The target is endonuclease V from Hydrogenimonas, or possibly one domain of it: MIFALDVCYRGGEAFSAAVGFSSFEARSPRIEYTDRSDIACNYIPGEFYRRELPAVVHLIERYRLEPELLIVDGYVTLDENGRAGFGYALYEYFEQRVPVIGVAKSRFGKISSLHELYRGGSRRPLYITAAGIEIEEAKEAIGKMHGPYRIPDILRYVDRLSRYECGEGKSLPPEKGGNQVT

The starting binder is a 124-residue nanobody: QVQLVESGGGLVQPGGSLRLSCAASGFTFSLYAMGWFRQDPGKEREFVAALSLGGRSTAYADSVKGRFTISRDNAKNTLYLQMNNPKPEDTAVYYCARLEGVGPSRSPSDVDYWGQGTQVTVSS

This is the structural model for those sequences.
Amino acid sequence: MIFALDVCYRGGEAFSAAVGFSSFEARSPRIEYTDRSDIACNYIPGEFYRRELPAVVHLIERYRLEPELLIVDGYVTLDENGRAGFGYALYEYFEQRVPVIGVAKSRFGKISSLHELYRGGSRRPLYITAAGIEIEEAKEAIGKMHGPYRIPDILRYVDRLSRYECGEGKSLPPEKGGNQVT
Amino acid sequence: QVQLVESGGGLVQPGGSLRLSCAASGFTFSLYAMGWFRQDPGKEREFVAALSLGGRSTAYADSVKGRFTISRDNAKNTLYLQMNNPKPEDTAVYYCARLEGVGPSRSPSDVDYWGQGTQVTVSS
């Protein structure tokens, strides 16, 4: 199963969401999970200290998720020298056995045009980075995701889901579920 | 155009081994789960083995578990089936299959492309 992840922060807490789907062309997720954790309380010793990683790991371990591939909001690598971002730390958490694709909405630093993906007739690209999968294959995977706009529908959904749990969502009613795996 | 080309079929003796290969072209091989199915004349295609896009997750039919091994080489766009200790019951046409999703599936209804098939015959 593919999982797309997003995190929203409010009041010293992290509100994470994961949505699961079986193919890149899926119109909607098959399952969704939400989780809440304290920002200040978790780290991975000798590894990466970011607020995103502890929150996502807490969700993954709570629900015992077994992804075949992960999609995150943001970067796997932050620059042309391969400096590790959140997505790379997640790739290392899975011992490099699970490919990770980063989908960023804004350019960060000196990222080359090789990472640019245009969707939905938008003049603004998405910025694609990856670990455990080649960049052109990652761009193909994101490029074929369902939706008429720059951002795939499922990625928009997981973003709204995390923001709703955070108390910032205005338009997405809560879905019933959370612990179901089918 | 999507192509799946099986090779390595033929006659094998009990206690021997045989390695099937499936060369894939016309699509990005590393983005798809893959499988092997087999068919006797006049019967439905039967699940043999499946493998996730990265090769981490596998599924096997009970009849082949411990004897057959599915693997893939994404750099060579090739799927493999290692057949150890084959039995006369393993005699069939073997089909390479591209699966719809990224995880292993046992269902023929999740196959979106079939190879041409290769005959495997296990003598007694």
């Amino acid at each position: 199963m593919i999982f797309a992840l997003d995190v929203c922060y409010r009041g010293g807490e992290a509100f994470s969401a994961a949505v699961g789907f079986s193919s890149f062309e899926a119109r909607s997720p098959r399952i969704e999970y939400t989780d809440r954790s304290d920002i200040a309380c978790n780290y991975i010793p000798g590894e990466f200290y970011r607020r995103e990683l502890p929150a996502v790991v807490h969700l993954i371990e709570r629900y015992r998720l077994e992804p075949e591939l992960l999609i995150v909001d943001g970067y796997v690598t932050l620059d042309e020298n391969g400096r590790a971002g959140f997505g790379y730390a997640l790739y290392e958490y899975f011992e490099q056995r699970v490919p990770v694709i980063g989908v960023a909405k804004s350019r960060f630093g000196k990222i080359s045009s090789l990472h640019e993906l245009y969707r939905g007739g938008s003049r603004r690209p998405l910025y694609i980075t990856a670990a455990g999968i080649e960049i052109e294959e990652a761009k193909e995977a994101i490029g074929k995701m369902h939706g008429p706009y720059r951002i795939p529908d499922i990625l928009r959904y997981v973003d709204r889901l995390s923001r709703y749990e955070c108390g910032e969502g205005k338009s997405l009613p809560p879905e019933k579920g959370g612990n179901q795996v089918t | 155009q999507v192509q799946l080309v099986e090779s390595g079929g033929g006659l094998v003796q009990p206690g021997g081994s045989l390695r099937l290969s499936c060369a894939a072209s016309g699509f990005t091989f590393s983005l798809y789960a893959m499988g092997w199915f087999r068919q006797d004349p006049g019967k439905e295609r039967e699940f043999v083995a499946a493998l996730s896009l990265g090769g981490r997750s596998t599924a096997y039919a009970d009849s082949v578990k411990g004897r057959f091994t599915i693997s893939r080489d994404n750099a060579k766009n090739t799927l493999y089936l290692q057949m150890n200790n084959p039995k006369p019951e393993d005699t069939a046409v073997y089909y390479c299959a591209r699966l719809e999703g990224v995880g292993p599936s046992r269902s023929p209804s999740d196959v979106d492309y079939w190879g041409q098939g290769t005959q495997v015959t296990v003598s007694s």

The site includes a target helix bearing E137, E140, A141 and K144, which faces the binder's CDR1. CDR2 lies against the loops around target E68 and R97, and CDR3 reaches target M1, S22 and F24. Numbering is sequential along each chain, not by an antibody scheme.

Every structure and outcome here is computed, and none is measured. Each mutant is built on, and compared with, the best design so far, the incumbent.

## L31N and Y32D

What do L31N and Y32D do in CDR1?

Prediction: The mutant is less likely to bind, by the model. Binder L31 packed against target E140 and A141, and Y32 hydrogen-bonded to target K144. With short polar replacements, no reliable pose emerges; either substitution could be responsible.

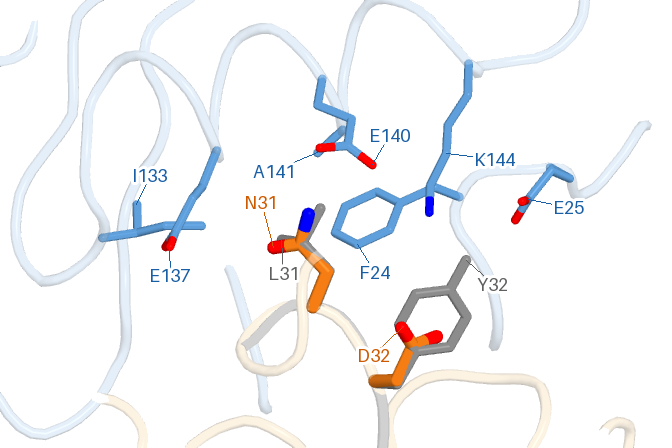
L31N and Y32D overlaid on the earlier pose near target E140, A141 and K144, with old side chains gray, new ones orange and target residues blue. In every panel, a dashed line is a polar contact in that particular model; the text counts only contacts that most of the models share.

## Y32D and S57Y

What if Y32D is paired with S57Y in CDR2?

Prediction: This pair comes out behind, with no dependable pose. Binder S57 hydrogen-bonded to target E68. Tyrosine is far bulkier, while aspartate at 32 may be too short to reach target K144, but their effects cannot be separated.

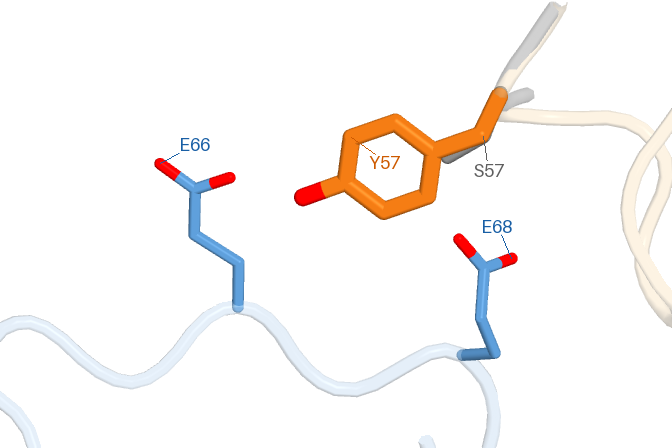
S57Y overlaid on the earlier pose near target E66 and E68.

## T28N and S30Q

Can CDR1 take T28N and S30Q?

Prediction: Binding is less likely, by the model, which cannot place the mutant with confidence. Binder T28 packed on target E137 and hydrogen-bonded to E140, while S30 hydrogen-bonded to E137. Amides can make such bonds too, but perhaps not with the same geometry.

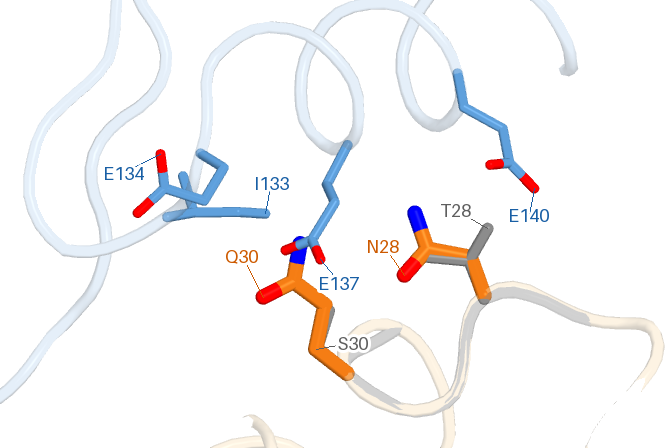
T28N and S30Q overlaid on the earlier pose near target E137 and E140.

## L31K

How does L31K fare alone?

Prediction: It falls behind, again without a trustworthy pose. A lysine might seem suited to target E137 and E140, but leucine's packing on E140 and A141 suggests a spot that prefers a nonpolar side chain.

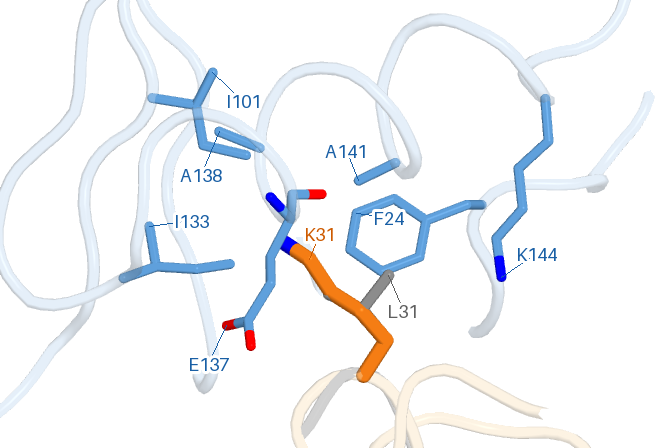
L31K overlaid on the earlier pose near target F24, E137, A141 and K144.

## G54S

What does G54S do in CDR2?

Prediction: The mutant comes out far ahead and becomes the incumbent. Glycine made no consistent contact, whereas serine rests against target P99. It may also stiffen the loop, since that contact alone seems small for such a gain.

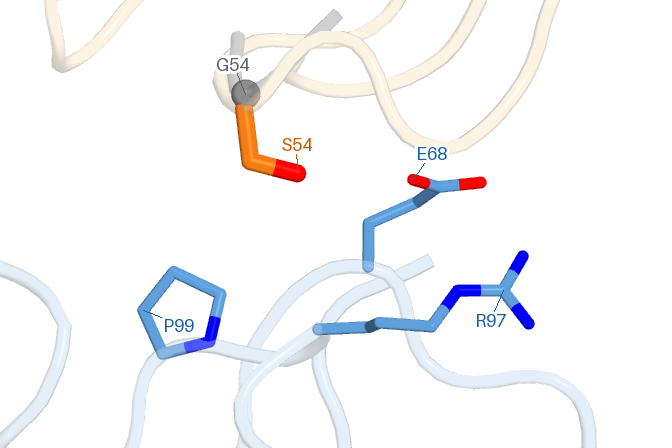
G54S with target E68, R97 and P99.

## L53I and G103E

With S54 in place, what about L53I in CDR2 and G103E in CDR3?

Prediction: Binding is more likely, by the model, and both substitutions carry forward. Binder I53 keeps leucine's packing on target E68 and adds L69. Where glycine only grazed E68, E103 forms a salt bridge with target R30, hydrogen-bonds to S22 and the M1 backbone, and packs on M1.

CDR2 also rearranges. Binder S54 trades target P99 for hydrogen bonds to E68, S57 loses its bond to E68, and R56 leaves target V98 and bonds to the R97 backbone. The credit cannot be divided between the substitutions.

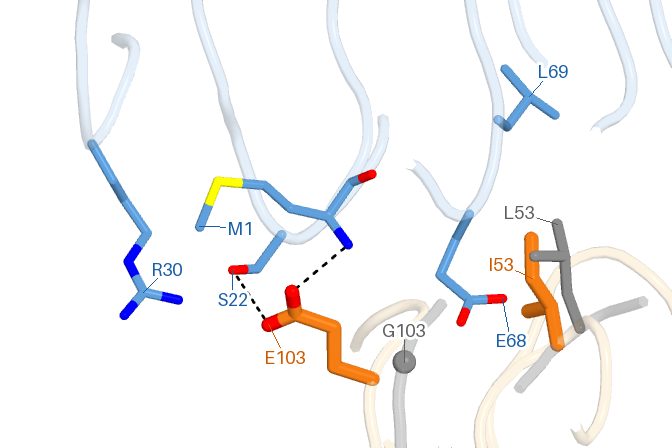
L53I and G103E with target M1, S22, R30, E68 and L69.

## S52R

Does S52R suit CDR2?

Prediction: It lands far behind, with no reliable pose. Binder S52 both packed on and hydrogen-bonded to target E68. Arginine offers a complementary charge but probably needs too much room.

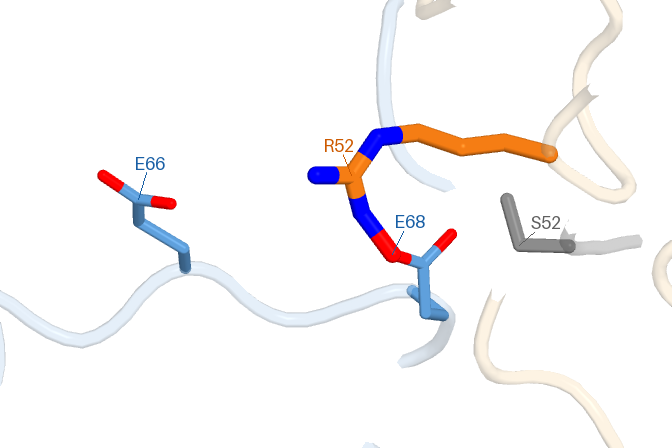
S52R with target E66 and E68.

## R56S and G101E

What happens with R56S in CDR2 and G101E in CDR3?

Prediction: The mutant is much less likely to bind, by the model. Binder R56 hydrogen-bonded to the backbone of target P67 and R97; serine merely brushes E68. Binder E101 packs on target S22, which glycine hardly touched. The lost bonds are a plausible cause, though not an isolated one.

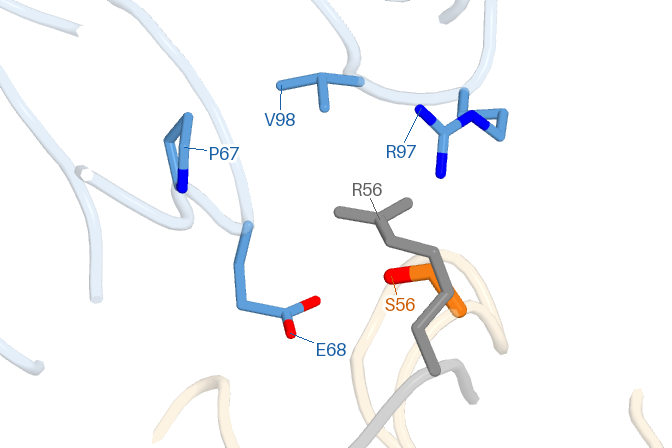
R56S with target P67, E68, R97 and V98.

## R56P

And R56P by itself?

Prediction: This comes out far behind. Proline cannot donate hydrogen bonds and makes no lasting target contact, and binder S54 loses its backbone bond to target E68. Arginine appears to help anchor CDR2, though proline may also distort the loop.

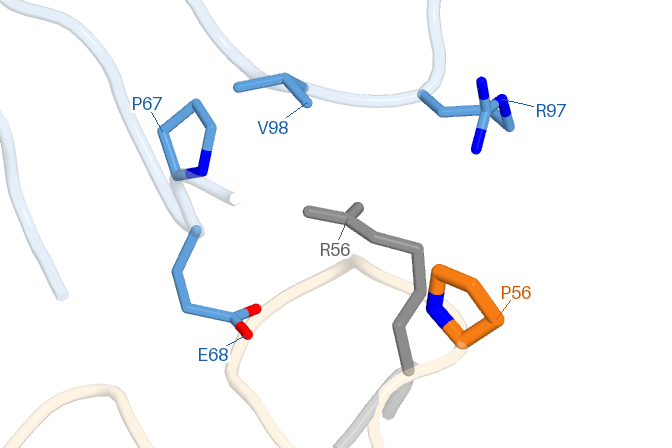
R56P with target P67, E68, R97 and V98.

## S57R

What does S57R change in CDR2?

Prediction: The two designs finish about level, so the incumbent stays. Binder S57 by now scarcely touches target E68. Arginine adds a salt bridge to target E66 and a hydrogen bond to its backbone, and why these bring no gain is unclear.

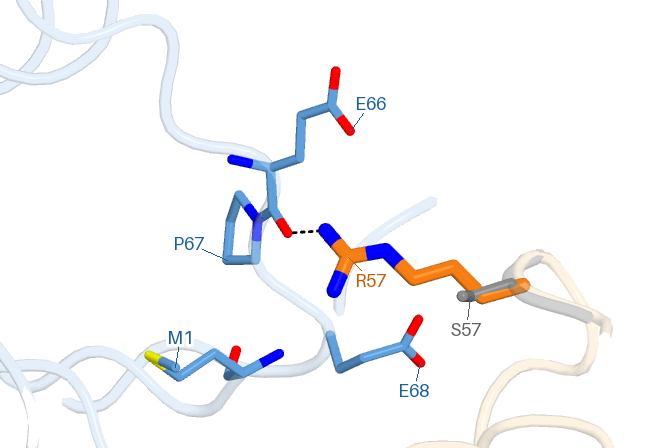
S57R with target E66, P67 and E68.

## E103L

How does E103L affect CDR3?

Prediction: The mutant is less likely to bind, by the model. Leucine still packs on target M1 but gives up the hydrogen bonds to M1 and S22 and the salt bridge to target R30. That suggests the carboxylate contributes more than bulk.

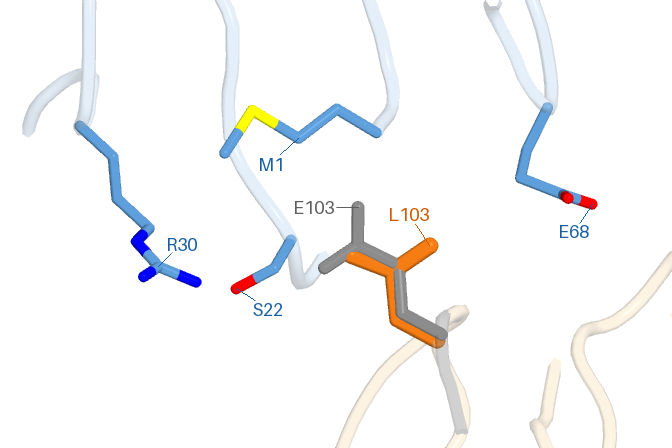
E103L with target M1, S22 and R30.

## S30R

What comes of S30R in CDR1?

Prediction: It comes out ahead and is the new incumbent. Serine's hydrogen bond to target E137 gives way to one from binder R30 to the target G132 backbone, plus packing on I133 and E137. Arginine's reach and broader contact probably explain the gain.

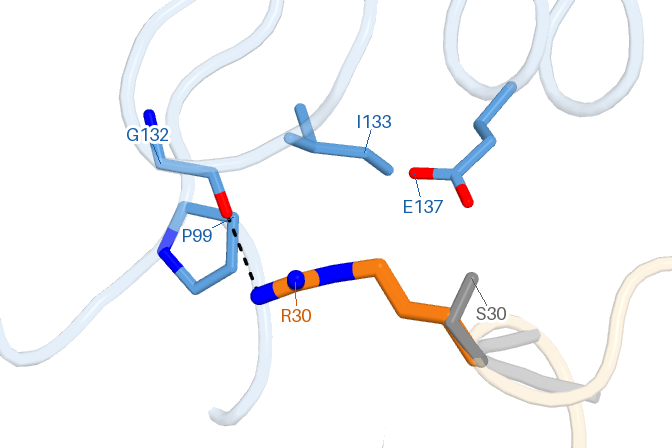
S30R with target G132, I133 and E137.

## L31M

Is L31M an even swap in CDR1?

Prediction: It falls far behind. Binder L31 in the incumbent packs on target F24, E140 and A141; methionine keeps only F24. Both are hydrophobic, so leucine's branched shape seems to matter.

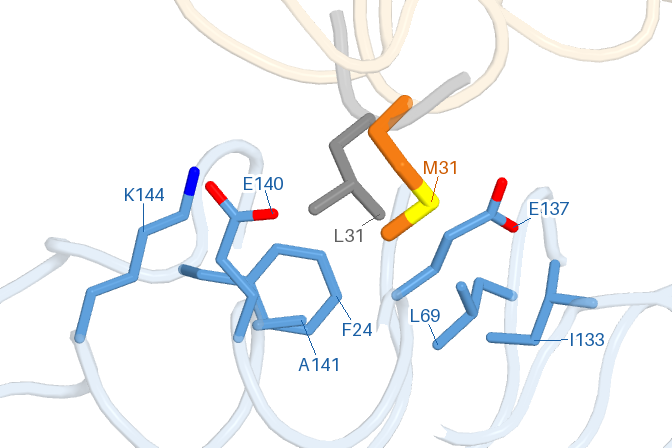
L31M with target F24, E140 and A141.

## L31F and E100D

What about L31F with E100D in CDR3?

Prediction: Binding is far less likely, by the model, and no convincing pose is found. Binder E100 had only grazed target S23. The ring may fit poorly in leucine's place, although E100D could also disturb CDR3.

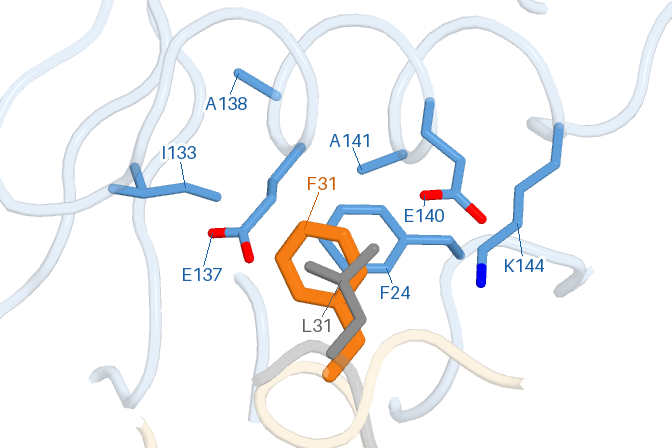
L31F with target F24, E140 and A141.

## S52K and R56W

How do S52K and R56W work together in CDR2?

Prediction: The pair finishes far behind. Binder K52 forms a salt bridge with target E68, and W56 packs on target R97, removing a close pairing of positive charges. But arginine's bonds to the target backbone vanish, and binder E103 loses target S22 and R30. Those losses seem to outweigh the better charge matching.

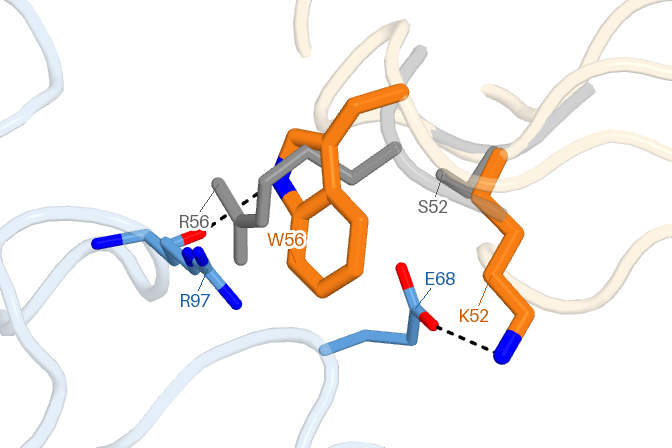
S52K and R56W with target E68 and R97, the old binder overlaid on the new pose.

## What this target wants

The best design carries S30R, L53I, G54S and G103E. It has a confident modelled interface and comes out far ahead of the start in the prediction.

Its sequence is: QVQLVESGGGLVQPGGSLRLSCAASGFTFRLYAMGWFRQDPGKEREFVAALSISGRSTAYADSVKGRFTISRDNAKNTLYLQMNNPKPEDTAVYYCARLEGVEPSRSPSDVDYWGQGTQVTVSS

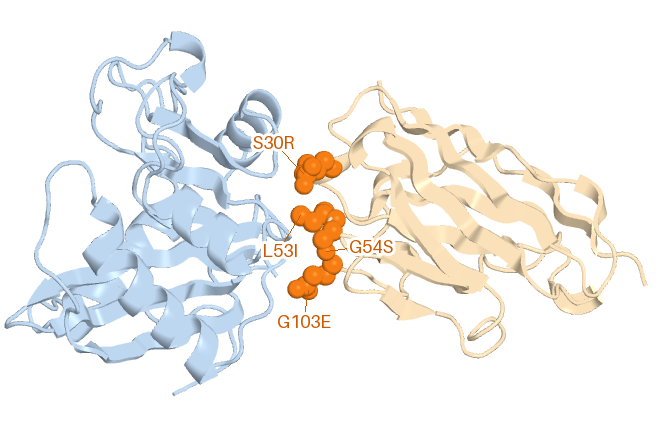
The final complex, target pale blue and binder pale orange, with side chains that differ from the start as orange spheres.

In CDR1, the predictions favor arginine at 30, reaching target G132 and I133, and leucine at 31, fitted against target F24, E140 and A141. Binder T28 and Y32 bond to the helix, though neither was changed alone.

In CDR2, they favor small serines at 52 and 54 bonding to target E68, with I53 packing alongside and R56 holding the target backbone. Position 57 tolerates serine or arginine.

In CDR3, they favor glutamate at 103, facing target M1, S22 and R30. Binder V102, never varied, packs on target I2 and F24 and pairs backbones with S22.

The predictions argue against replacing binder L31 or R56, putting long basic residues at 52, or making 103 nonpolar. Opposite charge alone is a poor guide here: shape and hydrogen bonds to the target backbone appear to matter at least as much.